An aspartate at the end of a helix is the most distinctive residue of this site: an exposed negative charge beside a patch of greasy side chains. It belongs to a DUF4939 domain-containing protein from Salvator merianae, and the binder is a nanobody. All structures and outcomes here are computed by a model, not measured at the bench.

Target sequence: MRGCPEHAAGDHHPPMTSQEKPTPKLLLLPEKFDGSRDQLPAFLAQAQLYMQLRPEDFPSDHVKVAFLIGHLTGPAAKWAMPYLLQPSPLLANLNGFMQAMRETWGDPVQAETANRQVR
Starting binder sequence: EVQLVESGGGVVQPGGSLRLSCVASRIDISDSRMAWYRQTPGNQRDWLATILSYDIKTYADSVKGRFTVSRDNAKNTVYLQMNSLRPEDTALYYCRDSDRGYWGQGTLVTVSS

Here is the predicted structure of the unmutated complex.
Amino acid sequence: MRGCPEHAAGDHHPPMTSQEKPTPKLLLLPEKFDGSRDQLPAFLAQAQLYMQLRPEDFPSDHVKVAFLIGHLTGPAAKWAMPYLLQPSPLLANLNGFMQAMRETWGDPVQAETANRQVR
Amino acid sequence: EVQLVESGGGVVQPGGSLRLSCVASRIDISDSRMAWYRQTPGNQRDWLATILSYDIKTYADSVKGRFTVSRDNAKNTVYLQMNSLRPEDTALYYCRDSDRGYWGQGTLVTVSS
């Protein structure tokens, strides 16, 4: 039994990767963004971290932008809908889409301060 | 227990079509990120398609224009319509709930020339 080079119960059948990751929704999954300007930096940072920790689920910028749009609500969701209906090139450009959000909802003073600190 | 159950696989000739289904139980997938992958022996799973909130759909370049992902919320089901099938599409096809991390058991598609 234990001498088999394969799994005891079978081949490389995808093994019940159905084991759930204990992912605390409040810590890893971003809260939805409704257009509150003071929340934009946290929303983008949490979304980027979430996606970076799950590269297999985010194989392209198009999936990443769609994920961001799926976490928009209220005025922010209404702002984003035209990108979907008349497919914008920004749907395939994560950095471009995030910049469009910063231009629409961001605080120019806060964005400038963050740039200085990154140097 | 939560399950994703794929069906609709089988043997098909090149140029043919199949529709795969993925039925979820014990979870509501109507707004989940649902994805299709495939795997050949000895290789990693390859991403094929994702359907997200607002019915946004994305595809790998290798299947774009041939495969279509869709969802029927009333049946708690995700579909993969596969057209213009080629021998290199032969694989075990998996459904995934990417929000929760669940995988289905897989359904085998064989395209034999």

That aspartate is target Asp57. In the starting model, binder Arg96 forms a salt bridge with it and binder Ser98 hydrogen-bonds to it, both from the third CDR loop. Binder Arg33, in the first loop, hydrogen-bonds to target Tyr50 and lies against target Phe67. From the second loop, Leu52, Tyr54, Ile56 and Thr58 cover a mostly greasy surface that includes target Val63, Ala66 and Ile69. Each candidate below is compared with the working design, the best one so far.

Ser98Tyr

Problem: Binder Ser98 sits in the third loop, hydrogen-bonded to target Asp57 and resting against it. The mutation Ser98Tyr puts a large aromatic ring there. Could it boost the avidity of the binder for the target?

Solution: No, it is predicted to reduce binding, and by a large margin. The model cannot place the new complex reliably, so no new contacts can be read. The likely reason is size: a tyrosine needs far more room than the serine it replaces. The working design stays as it was.

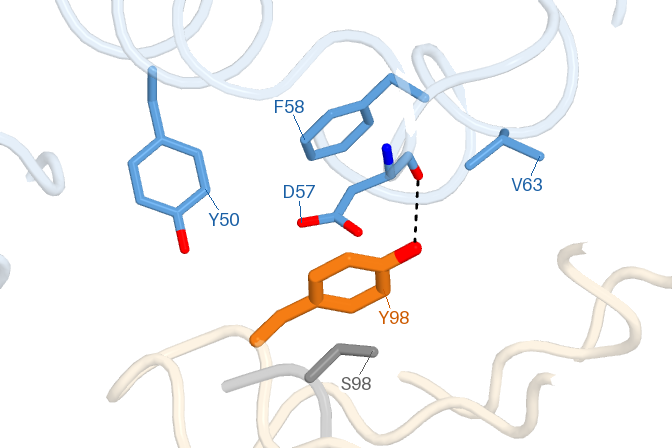
Ser98Tyr, with the old side chain in gray, the new one in orange and target residues Tyr50, Asp57, Phe58 and Val63 in blue. These views use one predicted model apiece and draw its polar contacts as dashes; the text counts only contacts that most of the models share.

Arg33Phe with Ser98Phe

Problem: Two mutations arrive together. Binder Arg33 hydrogen-bonds to target Tyr50 and lies along target Phe67; binder Ser98 holds target Asp57. Both become phenylalanine. Can the Arg33Phe, Ser98Phe variant out-bind the working design?

Solution: No, it is predicted to fall far short. Again the model settles on no trustworthy arrangement. Phenylalanine at 98 cannot replace serine's side-chain hydrogen bond to Asp57, which may contribute, but the pair does not show how much each mutation costs. Neither is kept.

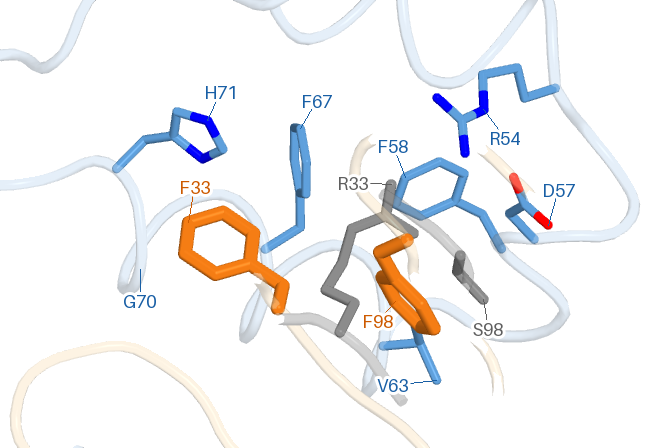
Arg33Phe and Ser98Phe, drawn with target residues Arg54, Asp57, Phe58, Val63, Phe67, Gly70 and His71.

Lys57His with Ser98Leu

Problem: Binder Lys57, in the second loop, only grazes target His62, while binder Ser98 keeps its hydrogen bond to target Asp57. The candidate carries Lys57His and Ser98Leu. Is binding lost?

Solution: Yes, predicted binding declines, and heavily. No dependable pose emerges, so the new side chains have no contacts to report. Leucine is nonpolar and cannot hydrogen-bond to Asp57 through its side chain, a plausible part of the loss. The share due to Lys57His remains unknown, and the working design is unchanged.

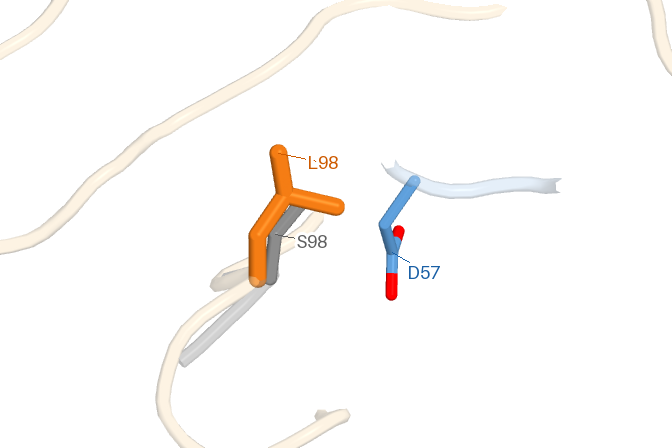
Ser98Leu, laid onto the earlier design's pose, with target residue Asp57.

Gly101Asp

Problem: Binder Gly101, late in the third loop, has no lasting contact with the target. Gly101Asp gives it a negatively charged side chain. Should I prioritize this mutation when choosing which binders to make?

Solution: No particular reason; predicted binding is about unchanged. The binder shifts, and Asp101 now rests against target Lys25. Binder Arg33 gains a salt bridge with target Asp57, but Tyr37 loses its hydrogen bond to the backbone of target Glu56, and Ser98 loses its contacts with Asp57. These gains and losses may roughly cancel. The mutation is not carried forward.

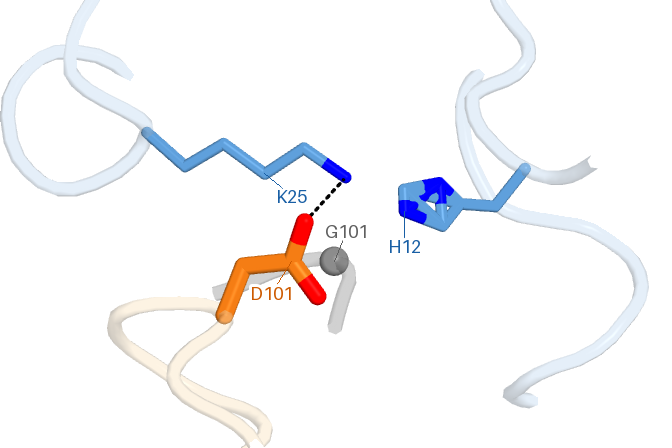
Gly101Asp, with target residues His12 and Lys25.

Tyr102Asp

Problem: Binder Tyr102 is the next residue along the third loop, and it too lacks a steady partner on the target. Tyr102Asp swaps its aromatic ring for a small acid. Would this variant be a stronger or a weaker candidate for binding the target?

Solution: Stronger, it seems, by the model's prediction. Asp102 now touches target Pro22, and no other change in contacts stands out. That single contact does not really explain the gain, so the cause stays open. Tyr102Asp joins the working design.

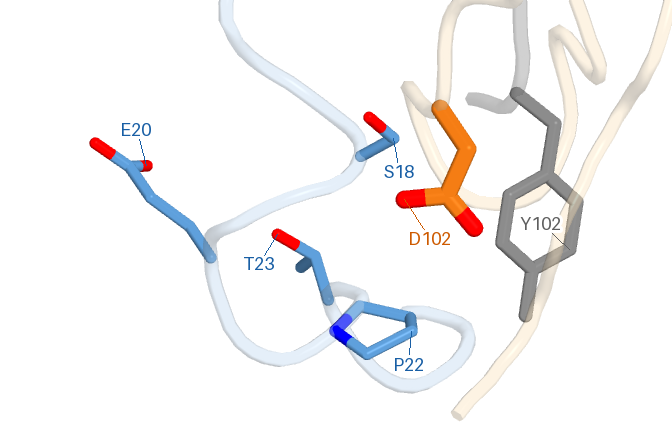
Tyr102Asp, with target residues Ser18, Glu20, Pro22 and Thr23.

Ser53Arg with Asp99Tyr

Problem: In the second loop, binder Ser53 rests against target Gly70. In the third, binder Asp99 just reaches target Lys25 and Tyr50. The candidate makes both larger, with Ser53Arg and Asp99Tyr. Could the pair boost the avidity of the binder for the target?

Solution: No, the pair is predicted to reduce binding, and severely. The model finds no placement it can stand behind, so the contacts do not explain the result. Nor can the loss be assigned to one mutation. The working design keeps Ser53 and Asp99.

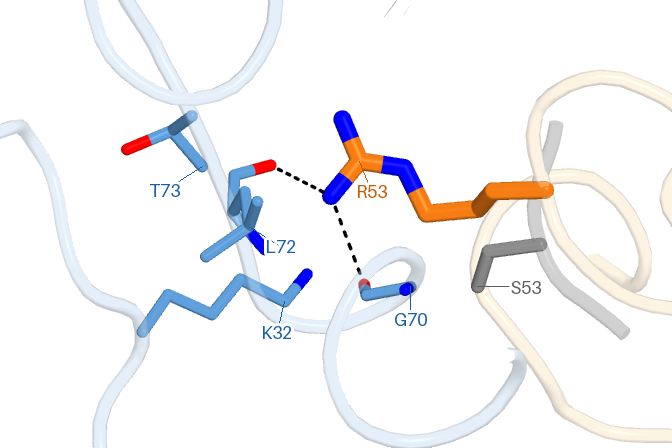
Ser53Arg, with target residues Lys32, Gly70, Leu72 and Thr73.

Gly101Asp beside Asp102

Problem: Gly101Asp returns, this time on a working design that already carries Asp102. Binder Gly101 still has no steady contact with the target. Can the variant out-bind the working design now?

Solution: No, it falls short in the prediction. The binder shifts, and Asp101 finds no lasting partner. Tyr54 gains a contact with target Ala77, but Tyr37 loses the backbone of target Glu56 and Ser98 lets go of target Asp57. The earlier version had similar losses but also gained a salt bridge from Arg33 to Asp57; without that compensation, a decline is plausible. Gly101 stays.

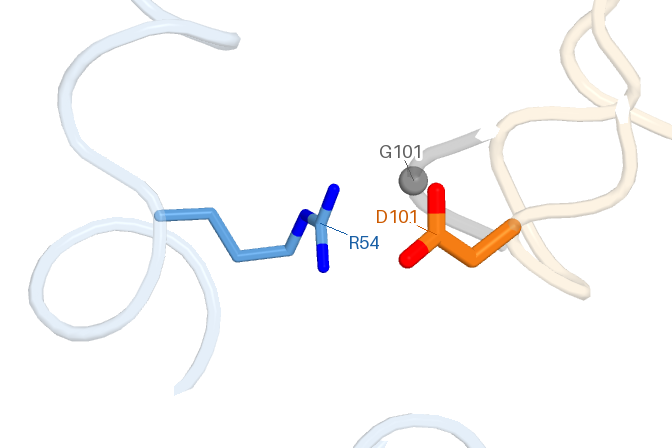
Gly101Asp on the updated design, with target residue Arg54.

Ser98Tyr with Arg100Leu

Problem: Binder Ser98 is again hydrogen-bonded to target Asp57, and binder Arg100 hovers near target Thr23 and Lys25. The candidate combines Ser98Tyr with Arg100Leu. Is binding lost?

Solution: Yes, predicted binding declines by a large margin. No reliable pose is found. Tyrosine's bulk at 98 may again be hard to fit, but this pair cannot say what Arg100Leu does on its own. Neither mutation is carried forward.

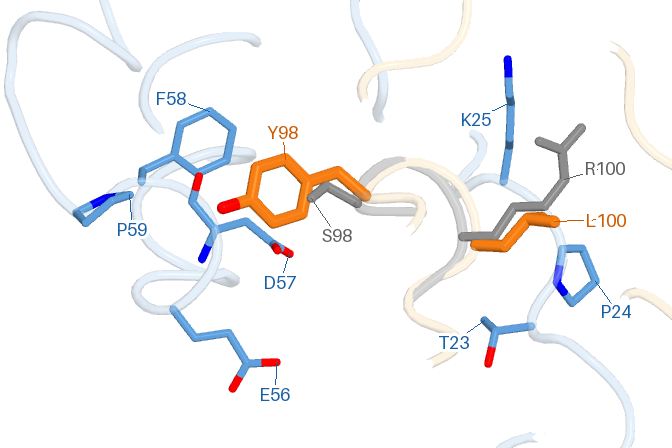
Ser98Tyr and Arg100Leu, laid onto the earlier design's pose, with target residues Thr23, Pro24, Lys25, Glu56, Asp57, Phe58 and Pro59.

Arg33Phe with Ser53Arg

Problem: Binder Arg33 hydrogen-bonds to target Tyr50 and lies against target Phe58 and Phe67. Binder Ser53 touches target Gly70. The candidate makes Arg33Phe and Ser53Arg together. Should I prioritize it when choosing which binders to make?

Solution: Yes, prioritize it; predicted binding rises. The pose shifts. Phe33 now meets target Asp57, Phe58, Val63 and Phe67, while Arg53 lies along target Lys32 and Gly70 and hydrogen-bonds to the backbone of Gly70. An aromatic ring plausibly suits the greasy side chains around position 33, though Arg53 sits close to the like charge of Lys32. The pair earns the credit jointly, and both mutations enter the working design.

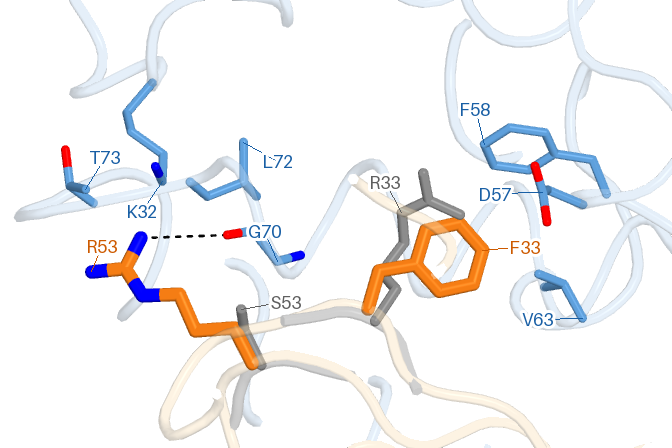
Arg33Phe and Ser53Arg, with target residues Lys32, Asp57, Phe58, Val63, Gly70, Leu72 and Thr73.

Thr58Val with Asp99Tyr

Problem: Binder Thr58, in the second loop, lies against target His62 and Val63. Binder Asp99, in the third, only skims target Tyr50 and Arg54. The mutations are Thr58Val and Asp99Tyr. Would the variant be a stronger or a weaker candidate for binding the target?

Solution: Stronger, it seems, in the model. Val58 keeps the same two neighbors. Tyr99 settles against target Leu29 and His71 and hydrogen-bonds to His71. Binder Asp31 gains a salt bridge with target Lys32, while Arg53 gives up its hydrogen bond to the backbone of Gly70. Tyrosine offers both an aromatic face and a polar group, which may suit this spot, but the two mutations are not separated. Both are kept.

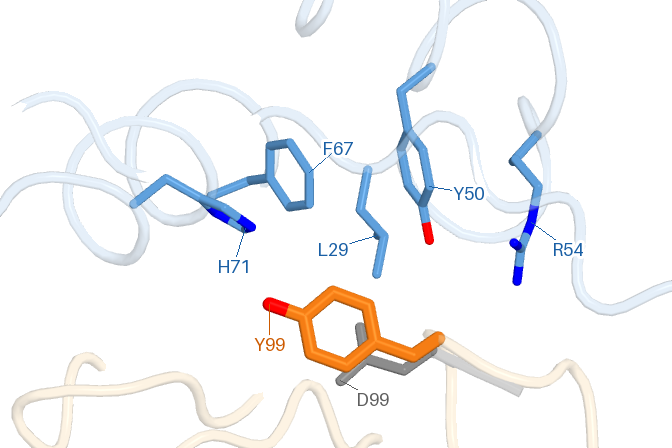
Asp99Tyr, with target residues Leu29, Tyr50, Arg54, Phe67 and His71.

Arg96Ser with Tyr99Phe

Problem: Binder Arg96 forms salt bridges with target Glu56 and Asp57. Binder Tyr99 touches target Leu29 and His71 and hydrogen-bonds to His71. The candidate carries Arg96Ser and Tyr99Phe. Could it boost the avidity of the binder for the target?

Solution: No, it is predicted to reduce binding, and greatly. Ser96 has no steady contact. Phe99 still meets Leu29 and His71, adds Phe67, and hydrogen-bonds to target Tyr50 through its backbone. Ser98 makes a backbone hydrogen bond to Tyr50 as well, and Arg53 gains one to the backbone of target Leu72, while Phe33 loses Asp57. Losing Arg96's positive charge opposite two acids is a likely cause, though Tyr99Phe may contribute. The working design stands.

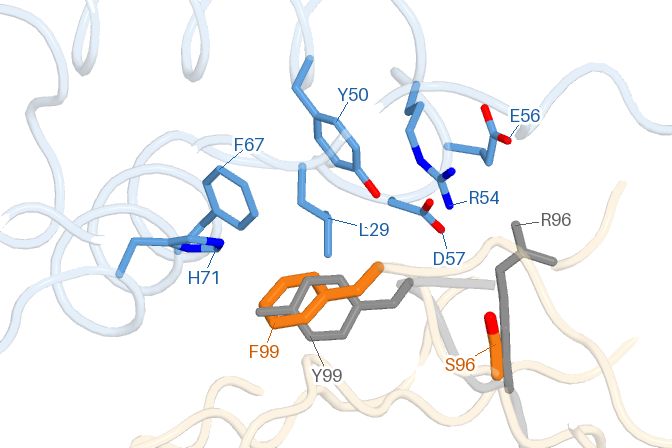
Arg96Ser and Tyr99Phe, with target residues Leu29, Tyr50, Arg54, Glu56, Asp57, Phe67 and His71.

Phe33Leu with Tyr99Ile

Problem: Binder Phe33 nestles among target Asp57, Phe58, Val63 and Phe67, and binder Tyr99 holds target Leu29 and His71. Phe33Leu and Tyr99Ile trade both rings for smaller greasy chains. Can the variant out-bind the working design?

Solution: No, it is predicted to fall short. Leu33 keeps only Phe58, and Ile99 merely skims target Tyr50 and Arg54. Ser98 gains a backbone hydrogen bond to Tyr50 but loses its hydrogen bond to Asp57. Greasiness without an aromatic ring seems not to be enough here, although the two mutations share the blame. Both rings stay.

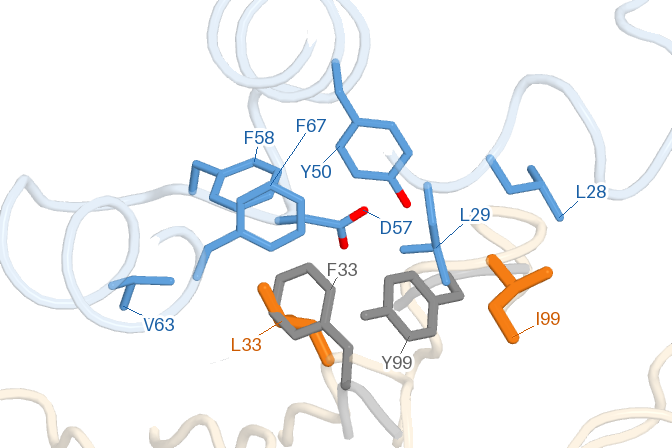
Phe33Leu and Tyr99Ile, with target residues Leu28, Leu29, Tyr50, Asp57, Phe58, Val63 and Phe67.

Arg53Ser with Tyr54Gly

Problem: Binder Arg53 lies along target Lys32 and Gly70. Its neighbor Tyr54 reaches target Ile69, Gly70, Ala77 and Met81 and hydrogen-bonds to the backbone of Leu72. The candidate carries Arg53Ser and Tyr54Gly. Is binding lost?

Solution: Yes, predicted binding declines, and the drop is large. The pose shifts. Ser53 hydrogen-bonds to the backbone of Gly70, but Gly54 has no steady contact. Glycine has no side chain to fill tyrosine's place, a likely part of the loss; Arg53Ser could add to it. The working design is unchanged.

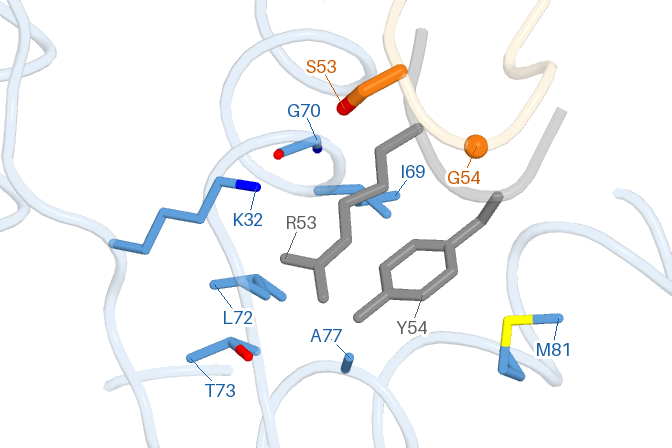
Arg53Ser and Tyr54Gly, with target residues Lys32, Ile69, Gly70, Leu72, Thr73, Ala77 and Met81.

Phe33Val with Ser98His

Problem: Binder Phe33 still spans target Asp57, Phe58, Val63 and Phe67, and binder Ser98 still hydrogen-bonds to Asp57. Phe33Val shrinks the first and Ser98His enlarges the second. Should I prioritize this candidate when choosing which binders to make?

Solution: No, deprioritize it; predicted binding falls far. The binder shifts, Val33 reaches only Phe67, and His98 rests against Asp57 without the hydrogen bond. Valine is probably too small to cover what phenylalanine covers, but the size of the drop belongs to the pair. Neither mutation is kept.

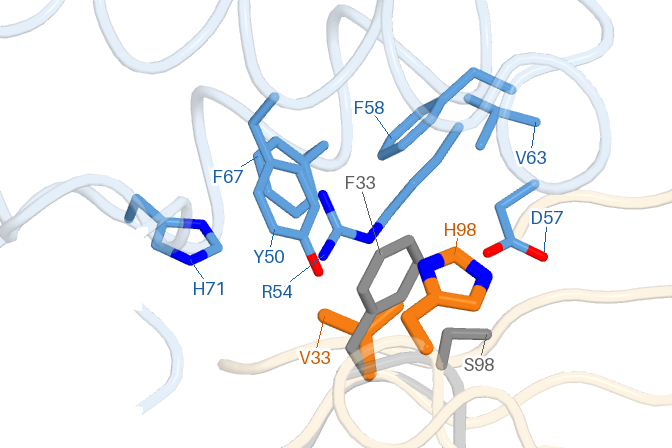
Phe33Val and Ser98His, with target residues Tyr50, Arg54, Asp57, Phe58, Val63, Phe67 and His71.

Arg53Gly with Gly101Tyr

Problem: Binder Arg53 lies along target Lys32 and Gly70, while binder Gly101 has no steady contact. The mutations are Arg53Gly and Gly101Tyr. Would the variant be a stronger or a weaker candidate for binding the target?

Solution: Weaker, it seems, by prediction. Gly53 just grazes Gly70, while Tyr101 lies against target Arg54. Phe33 trades Val63 for Tyr50, Tyr37 gains a hydrogen bond to Asp57, and Asp97 makes a backbone hydrogen bond to Arg54. Ser98, however, loses Asp57 entirely. The new contacts may not repay that loss, and the pair cannot be untangled. The working design remains.

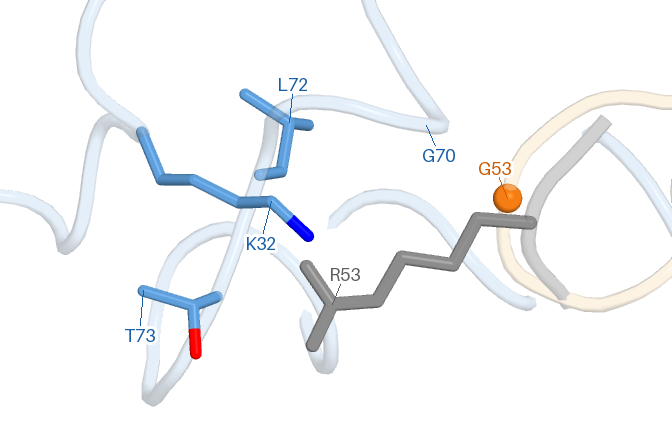
Arg53Gly, with target residues Lys32, Gly70, Leu72 and Thr73.

Arg96Asn with Tyr99Asp

Problem: Binder Arg96 pairs with target Glu56 and Asp57, and binder Tyr99 holds target Leu29 and His71. Arg96Asn removes a positive charge, and Tyr99Asp restores the starting residue at 99. Could the two boost the avidity of the binder for the target?

Solution: No, together they are predicted to reduce binding, by a wide margin. The model offers no dependable pose. Asparagine is neutral and cannot form Arg96's salt bridges with the two acids, a plausible contributor alongside the loss of Tyr99. Both mutations are dropped.

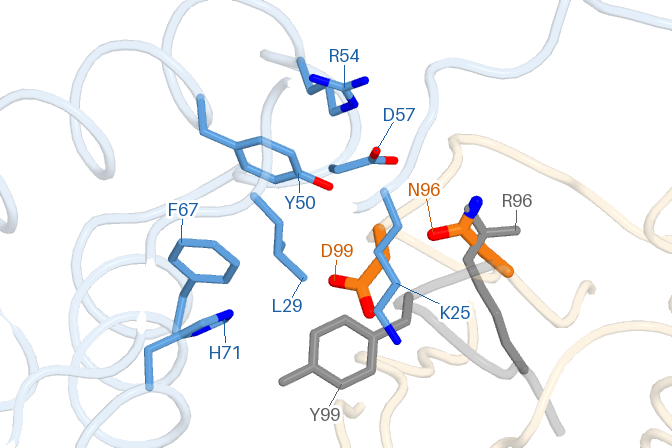
Arg96Asn and Tyr99Asp, with target residues Lys25, Leu29, Tyr50, Arg54, Asp57, Phe67 and His71.

Val58Phe

Problem: Binder Val58 fits against target His62 and Val63. Val58Phe, made alone, puts a much larger greasy side chain in its place. Can the variant out-bind the working design?

Solution: No, it is predicted to fall far short. Phe58 turns up against target Ala66, Leu84 and Leu91 instead. Meanwhile Phe33 loses Asp57, Tyr37 loses the backbone of Glu56, and Arg53 loses Gly70. The extra bulk probably disturbs neighboring contacts more than its own new ones repay. Val58 stays.

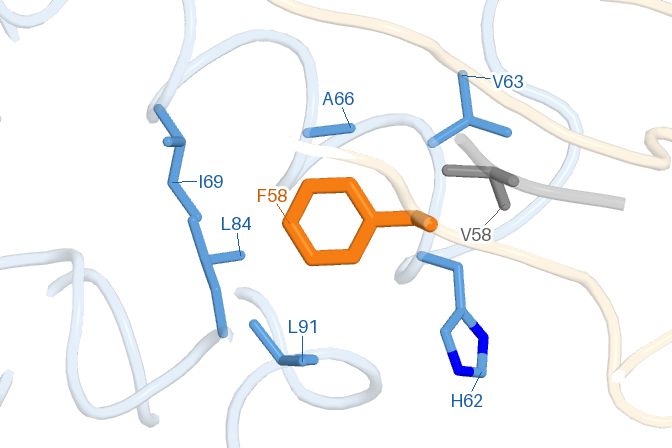
Val58Phe, with target residues His62, Val63, Ala66, Ile69, Leu84 and Leu91.

What this target wants

The best design overall is the one that combines Tyr102Asp, Arg33Phe, Ser53Arg, Thr58Val and Asp99Tyr. It is predicted to bind far better than the start.

Final binder sequence: EVQLVESGGGVVQPGGSLRLSCVASRIDISDSFMAWYRQTPGNQRDWLATILRYDIKVYADSVKGRFTVSRDNAKNTVYLQMNSLRPEDTALYYCRDSYRGDWGQGTLVTVSS

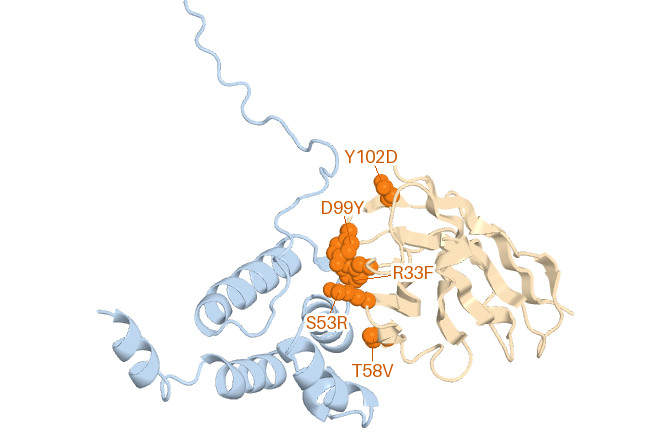
The whole final complex, with the target in pale blue, the binder in pale orange and the side chains that differ from the start as orange spheres.

The predictions favor a binder that answers target Asp57 with a small polar residue and a positive charge. Keep Ser98: tyrosine alone does badly there in the model, and every candidate with phenylalanine, leucine or histidine at 98 also falls, though always with a partner mutation. Keep Arg96 opposite Glu56 and Asp57; both neutral replacements accompany large predicted losses, again in pairs.

Around target Phe58, Val63 and Phe67, position 33 favors phenylalanine over leucine or valine, but only in the right company, since Arg33Phe does poorly in the prediction beside Ser98Phe. Position 99 favors tyrosine, which meets Leu29 and His71, yet its first pairing, with Ser53Arg, also scores poorly. Tyr54 looks worth keeping for its broad contact near Ile69 and Met81. Arg53 is a more tentative choice: it arrives in a successful pair, and the candidates that remove it also change something else.

At position 58, favor compact valine and avoid phenylalanine. Leave Gly101 alone, since no replacement there improves the prediction. Asp102 is favored by a clean single comparison, even though its contacts do not say why. Leu52, Ile56 and the framework residues Tyr37 and Trp47 also line the modelled interface, but they are never varied, so their contacts are a reason for care rather than proof of importance.